Researcher: Which surface of the target does the binder cover?

Modeller: Mainly a hydrophobic helix near the C-terminus of a carboxypeptidase from Pseudomonadota, along with a tryptophan-bearing patch and a charged patch. The minibinder has 70 residues in three helices. All structures and outcomes here are computed predictions, not measurements.

Researcher: The target sequence is: MDLDKGHTRLIIRTAEKHGLLRTQLAYVLATAWHETAHTMKPVREAYWLSESWRKKNLRYYPWYGRGFVQLTWKFNYEKASRELGRDFLSDPDAVMEPEASAEILVVGSKDGWFTGKKLSDYITLSKSDYRNARRIINGMDKAADIAKLAKEYEADLKAIGYGEKKAAGAQKPVPAPTHQNNTETAPRANSGGILARLIEAILDIIARARK

The starting binder is: SKEAYKREAYSIFRAMEDEAGEIFDNGGDEGKLRALKKRAHDFLIVYQPYLSTKEIQDVAGEALTDFLNQ

Folding the sequences together gives this model.
Amino acid sequence: MDLDKGHTRLIIRTAEKHGLLRTQLAYVLATAWHETAHTMKPVREAYWLSESWRKKNLRYYPWYGRGFVQLTWKFNYEKASRELGRDFLSDPDAVMEPEASAEILVVGSKDGWFTGKKLSDYITLSKSDYRNARRIINGMDKAADIAKLAKEYEADLKAIGYGEKKAAGAQKPVPAPTHQNNTETAPRANSGGILARLIEAILDIIARARK
Amino acid sequence: SKEAYKREAYSIFRAMEDEAGEIFDNGGDEGKLRALKKRAHDFLIVYQPYLSTKEIQDVAGEALTDFLNQ
Repeated sequence: MDLDKGHTRLIIRTAEKHGLLRTQLAYVLATAWHETAHTMKPVREAYWLSESWRKKNLRYYPWYGRGFVQLTWKFNYEKASRELGRDFLSDPDAVMEPEASAEILVVGSKDGWFTGKKLSDYITLSKSDYRNARRIINGMDKAADIAKLAKEYEADLKAIGYGEKKAAGAQKPVPAPTHQNNTETAPRANSGGILARLIEAILDIIARARK
Repeated sequence: SKEAYKREAYSIFRAMEDEAGEIFDNGGDEGKLRALKKRAHDFLIVYQPYLSTKEIQDVAGEALTDFLNQ
């Protein structure tokens, strides 16, 4: 995986600040990769459509999916607002700020804001249950695909020395990825085509609409 | 014609959305969703030489609107 893509380094710094294990951070990065259509940038639900469309068609408007974690529903915006001391409920677009989006992703996963399940329920020093960790954010859809991405991120984080105490700014260069994302990894969303990303985004909207 | 291609792409998006709705209503099976995404991609990629990215996105938005409002 490319640790310089989008805001990946910001998420890594945010995770270090909150004391995430390398394996926990690996899972958080894999989740962000999936939820941001591989961009590692905060995204809006229905990103190719207008705000007018989201207002008309998303029943949870204005609290539709935003950011690295696709924070959705009034309840989740209220929770993030209380926990971070920001008024995301009245200003939901503030969730799109990269720093705010990274805090919500990292702290929300650590503390179980979304489902009550948290990183330490699945990922500790002695276990890395990446498959069942999907329950932190959502149901079991895409669980195997995200778990594969987490293993790839863990290897890359280990290569740069995440979790090793050293001088500030002294990180090892990331080796080039040793695997191809199109033949041995799970999700077609990794193929990077604009059509594949559009299909994924549509299915995510339908999944939310069915909840 | 371009209008014919748009109608065909619309139908493919609608079929994908209807099947996705059924899958999510029945537990959201990851394997079925992966297979659905692949089939939809394989059908829709045929239209990329004939429809611009914006045209495909507009058709997708129309289909999704109709699905959500049925």

In the first step, does Ala9Leu/Phe24Leu bind less well than this design?

Modeller: Yes, it is predicted to bind less well. Binder position 9 makes no lasting contact either way, and Leu24, like phenylalanine, meets target Ile206, Ala207 and Arg210. But the binder shifts, gaining contacts with target Leu195 while its Glu30 loses a salt bridge to target Arg131. The starting design stays.

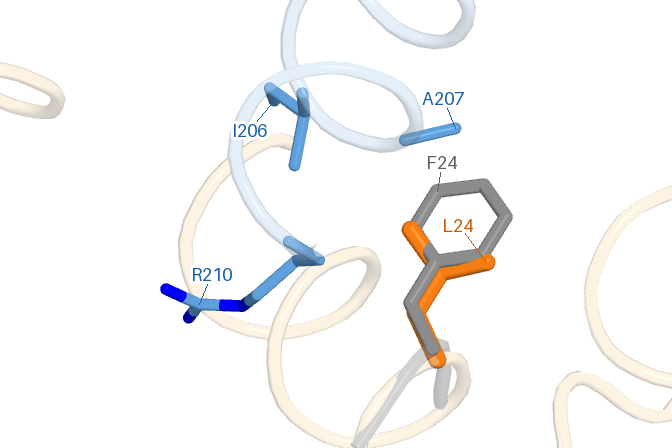
Phe24Leu beside target Ile206, Ala207 and Arg210, with the old side chain gray, the new orange and target residues blue. These views use one predicted model apiece and draw its polar contacts as dashes; the text goes by what most predictions agree on, which may be fewer bonds.

Researcher: Does the binder attach better after Phe67Tyr/Leu68Val?

Modeller: No, predicted attachment is far worse. In binder helix 3, Phe67 rests on target Ile206 and Leu68 on target Trp53. Adding a hydroxyl and shortening a side chain could disturb this packing, but the variant has no reliable placement to confirm that.

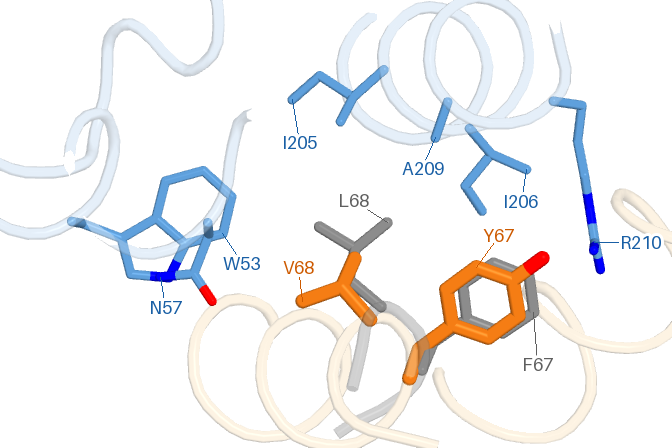
Phe67Tyr/Leu68Val overlaid on the earlier pose, near target Trp53 and Ile206.

Researcher: Does Ala60Ile/Leu64Phe weaken or strengthen the grip?

Modeller: It greatly weakens the predicted grip. Binder Ala60 lies against target Leu198, while binder Leu64 nestles among target Trp48, Trp53, Ile205 and Ile206. Larger side chains may crowd these sites, though the new pose is uncertain.

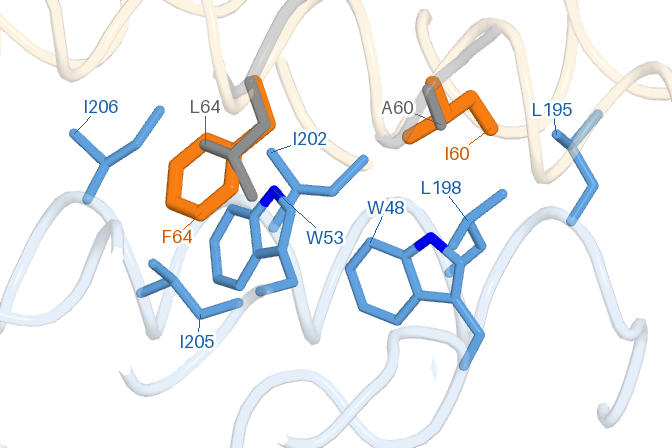
Ala60Ile/Leu64Phe overlaid on the earlier pose, near target Trp48, Trp53, Leu198 and Ile206.

Researcher: Does Glu17Arg/Leu64Gly bind less well?

Modeller: Yes, far less well in the prediction, with no dependable pose. Binder Glu17 originally touches target Ile206, and arginine reverses its charge. Glycine removes the side chain linking the target's tryptophans and helix, plausibly leaving a cavity.

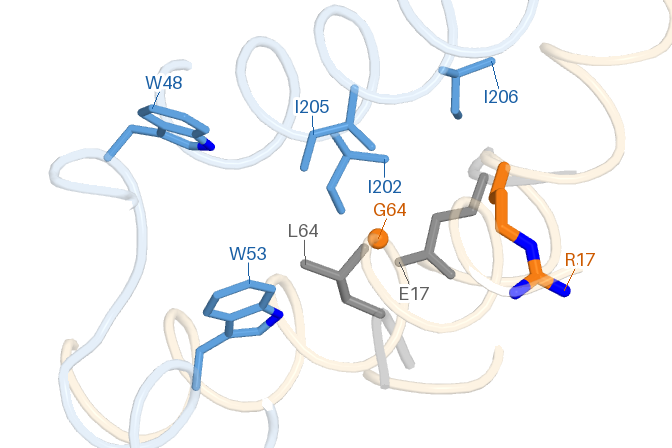
Glu17Arg/Leu64Gly with target Trp48, Trp53, Ile205 and Ile206.

Researcher: Does Ala20Leu/Ala40Ile attach better?

Modeller: No, it is expected to attach much less well. Binder Ala20 sits against target Leu203, and binder Ala40 grazes target Ile199. There may be little room for extra bulk, but the variant's contacts cannot be trusted.

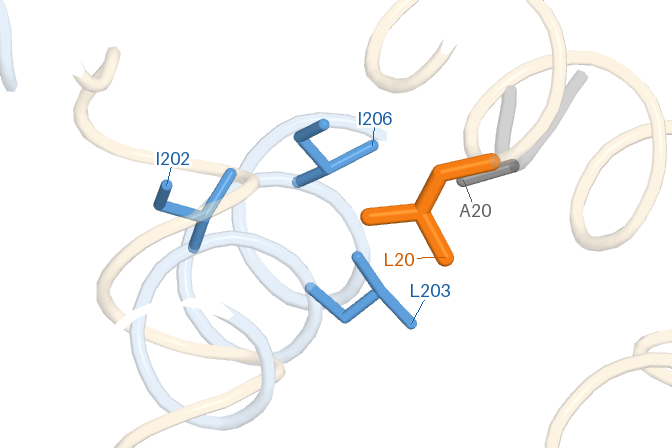
Ala20Leu overlaid on the earlier pose, near target Ile202, Leu203 and Ile206.

Researcher: What does Ile45Ser/Thr53Glu do to the grip?

Modeller: It strengthens the predicted grip. In binder helix 3, Thr53 only brushes target Ile194, whereas Glu53 packs against it, perhaps through its longer carbon stem. Binder position 45 stays marginal to target Leu195, which binder Gln48 now contacts. Both edits carry forward.

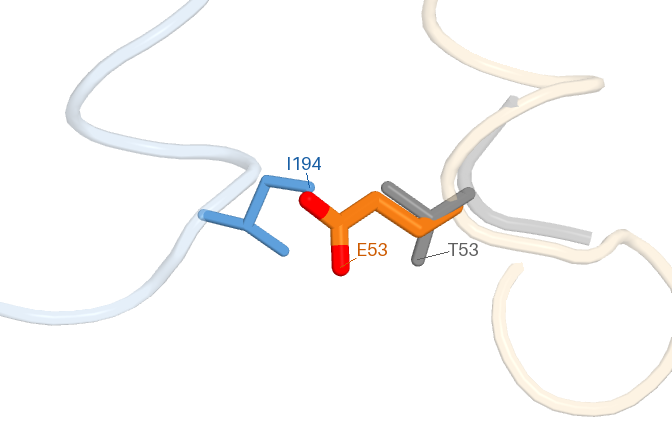
Thr53Glu beside target Ile194.

Researcher: Does Phe24Asp/Leu68Gln bind less well than the best design so far?

Modeller: Yes, computed binding is weaker. Binder Asp24 keeps target Ala207 but loses Ile206. Binder Gln68 gives up target Trp53, and neighbouring Asn69 loses its hydrogen bond to target Asn57. Polar replacements seem to cover these hydrophobic surfaces poorly.

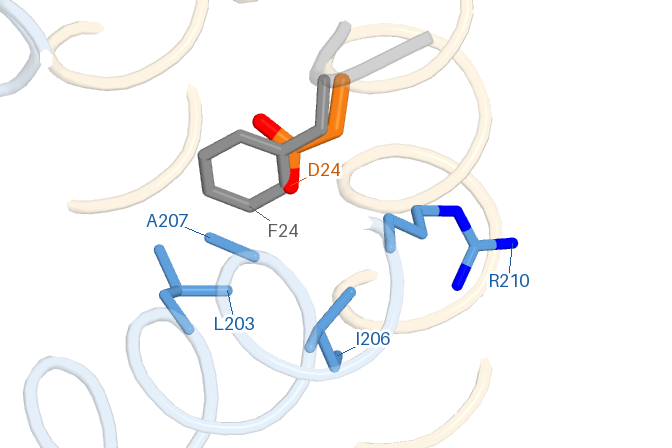
Phe24Asp with target Leu203, Ile206, Ala207 and Arg210.

Researcher: Is attachment better after Ala20Ser/Gln57Met?

Modeller: Yes, it is predicted to be better. Binder Met57 retains glutamine's packing and backbone hydrogen bond with target Trp48 and adds target Ile194, a suitable partner for a flexible nonpolar chain. Binder Ser20 touches target Leu203 more lightly than alanine does. Their contributions are not separable, and both carry forward.

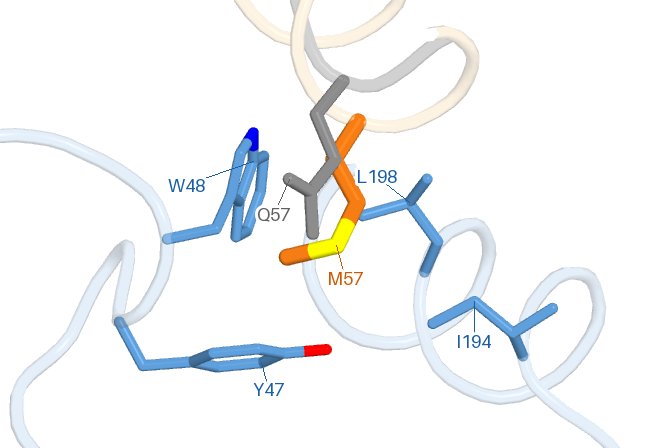
Gln57Met with target Tyr47, Trp48, Ile194 and Leu198.

Researcher: Does Gly28Leu/Leu44Lys weaken or strengthen the hold?

Modeller: It sharply weakens the modelled hold. In binder helix 2, Leu44 covers target Leu195 and Ile199; lysine leaves them and hydrogen-bonds to the backbone of target Gly192. That probably repays little of the lost hydrophobic packing. Binder loop position 28 has no stable contact either way.

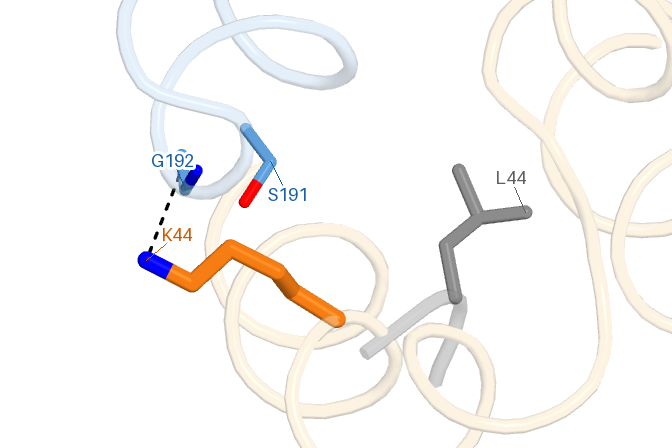
Leu44Lys near target Ser191 and Gly192, with the old binder overlaid on the new pose.

Researcher: Does Glu30Leu/Phe67Lys bind less well?

Modeller: Yes, predicted binding is far weaker. Binder position 30 trades its salt bridge with target Arg131 for packing against target Met140. Binder Lys67 still touches target Ile206 but brings a positive charge near target Arg210. Both changes look electrostatically unfavorable.

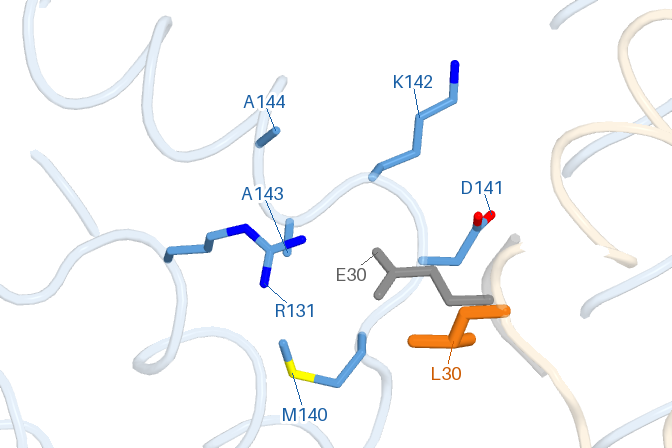
Glu30Leu with target Arg131, Met140 and Asp141.

Researcher: Does Phe24Tyr/Gly27Tyr attach better?

Modeller: No, computed attachment is much poorer. Binder Tyr24 keeps phenylalanine's partners, adds target Asp141 and hydrogen-bonds to the backbone of target Leu203. Binder loop position 27 still has no lasting contact, and binder Ile56 loses target Leu195. These contacts do not explain so large a drop.

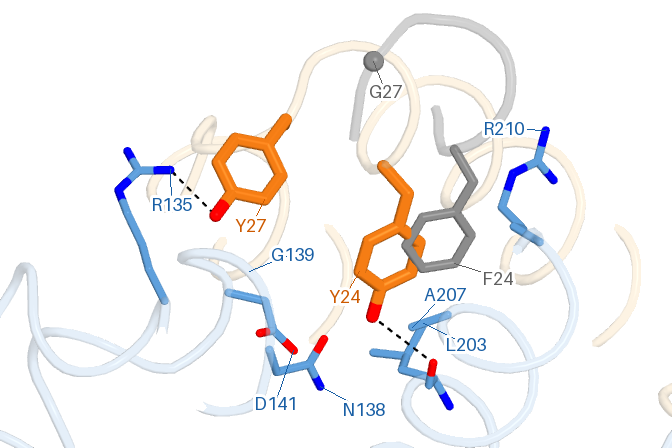
Phe24Tyr/Gly27Tyr with target Asp141, Leu203, Ala207 and Arg210.

Researcher: Which way does Ser20Trp/Thr65Leu move the grip?

Modeller: It weakens the predicted grip greatly. Binder Trp20 packs against target Leu203 and Ile206, but binder Leu65 cannot make threonine's hydrogen bond to target Trp53. Binder Met57 also loses its hydrogen bond to target Trp48, and binder Leu64 its packing there. The bulky ring may be prying the interface apart.

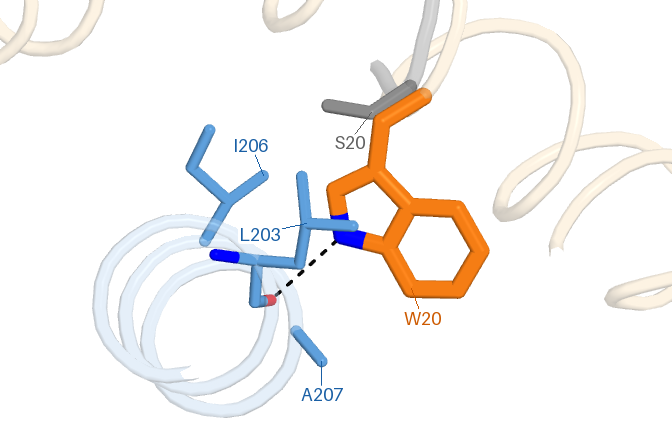
Ser20Trp with target Leu203, Ile206 and Ala207.

Researcher: Does Glu17Met/Phe43Lys bind less well than the best design so far?

Modeller: No, it is predicted to bind better. In binder helix 1, Met17 meets target Ile202 and Ile206 just as glutamate does, but without a charge, which likely suits them. Binder position 43 has no steady partner on the target, though an indirect effect is possible. Both edits carry forward.

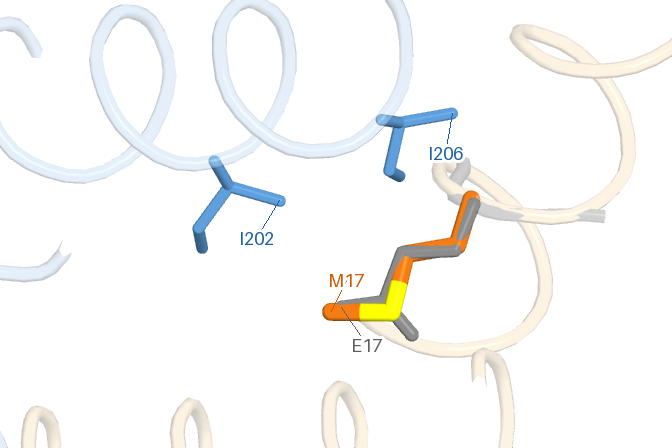
Glu17Met beside target Ile202 and Ile206.

Researcher: Does Met57Gln/Thr65Ser attach better?

Modeller: No, predicted attachment is about as before. Binder Gln57 loses target Ile194 but keeps the backbone hydrogen bond to target Trp48. Binder Ser65 hydrogen-bonds to target Asn57 instead of Trp53, which now bonds to the backbone of binder Gly61. Gains and losses may cancel, and neither edit is kept.

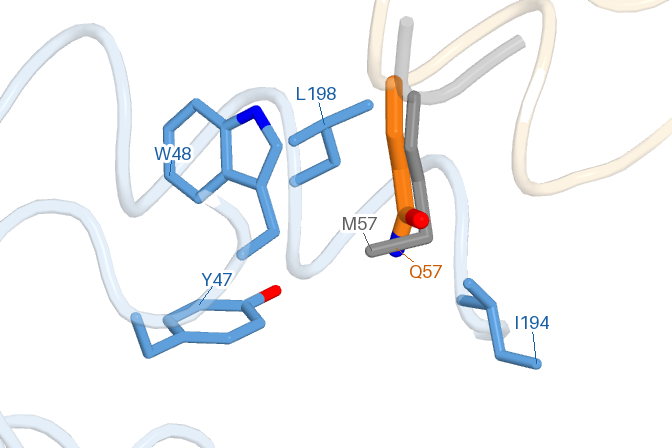
Met57Gln with target Tyr47, Trp48, Ile194 and Leu198.

Researcher: Does His41Trp/Leu64Phe weaken or strengthen the grip?

Modeller: It greatly weakens the computed grip. Binder Trp41 adds target Gly192 and Ile199, while binder Phe64 exchanges target Trp48 for Leu49 and Ile202. Elsewhere, binder Phe24 loses target Leu203, and binder Glu30 loses a hydrogen bond to target Ala144. Local bulk seems to cost fit farther away.

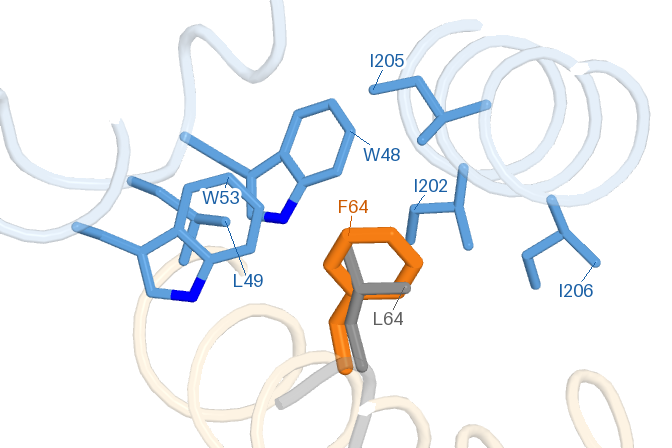
Leu64Phe with target Trp48, Leu49, Trp53 and Ile202.

Researcher: Does Glu30His/Leu64Asp bind less well?

Modeller: Yes, far less well by prediction. Binder His30 loses glutamate's hydrogen bonds to the backbone of target Ala143 and Ala144, and binder Arg34 loses its salt bridge to target Asp145. Binder Asp64 hydrogen-bonds to target Trp48 but leaves Trp53, Ile205 and Ile206, suggesting that charge suits this pocket poorly.

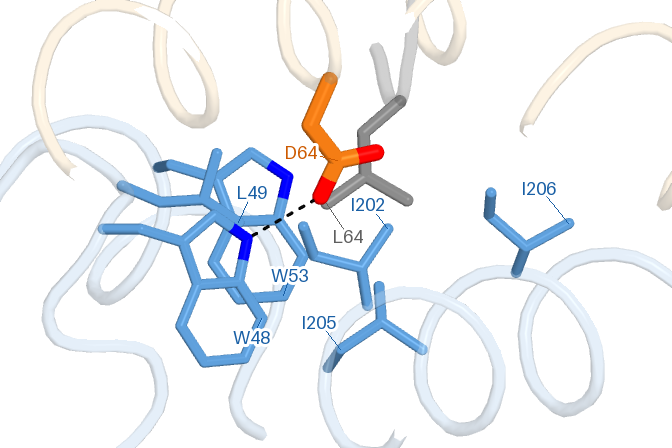
Leu64Asp with target Trp48, Trp53, Ile205 and Ile206.

Researcher: Which design is best overall?

Modeller: The one carrying Glu17Met/Ala20Ser/Phe43Lys/Ile45Ser/Thr53Glu/Gln57Met. It is predicted to bind far better than the start, with a confidently modelled interface.

Its sequence is: SKEAYKREAYSIFRAMMDESGEIFDNGGDEGKLRALKKRAHDKLSVYQPYLSEKEIMDVAGEALTDFLNQ

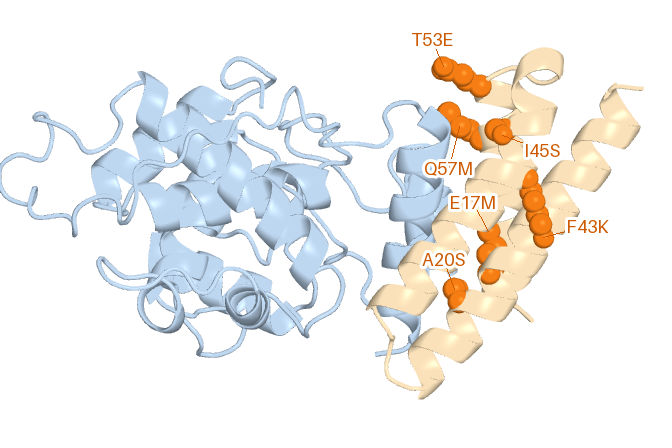
The whole final complex, target pale blue and binder pale orange, with side chains that differ from the start as orange spheres.

Researcher: What does this target want from a binder?

Modeller: Every step pairs two edits, so preferences at single positions are inferences. The predictions favor close-fitting nonpolar cover along the target helix from Ile194 to Ile206, supplied by binder Phe13, Met16, Met17, Phe24, Leu44 and Phe67. Binder Leu64 joins that helix to target Trp48 and Trp53, with binder Leu68 also covering the latter. Binder positions 20 and 60 seem best kept small, while 53 and 57 accommodate long, flexible chains reaching target Ile194.

Around this core, the predictions favor keeping polar partners: binder Glu30 for the backbone of target Ala143 and Ala144, and a small hydroxyl side chain at binder position 65. Binder Asp25, Arg34 and Lys37 form salt bridges with target Arg210, Asp145 and Glu200 respectively, though no step edits them.

They disfavor charge at binder positions 24, 44, 64 and 67, tyrosine in place of binder Phe24 or Phe67, either enlarging or removing the side chain of binder Leu64, and bulk that adds local contacts while displacing established ones.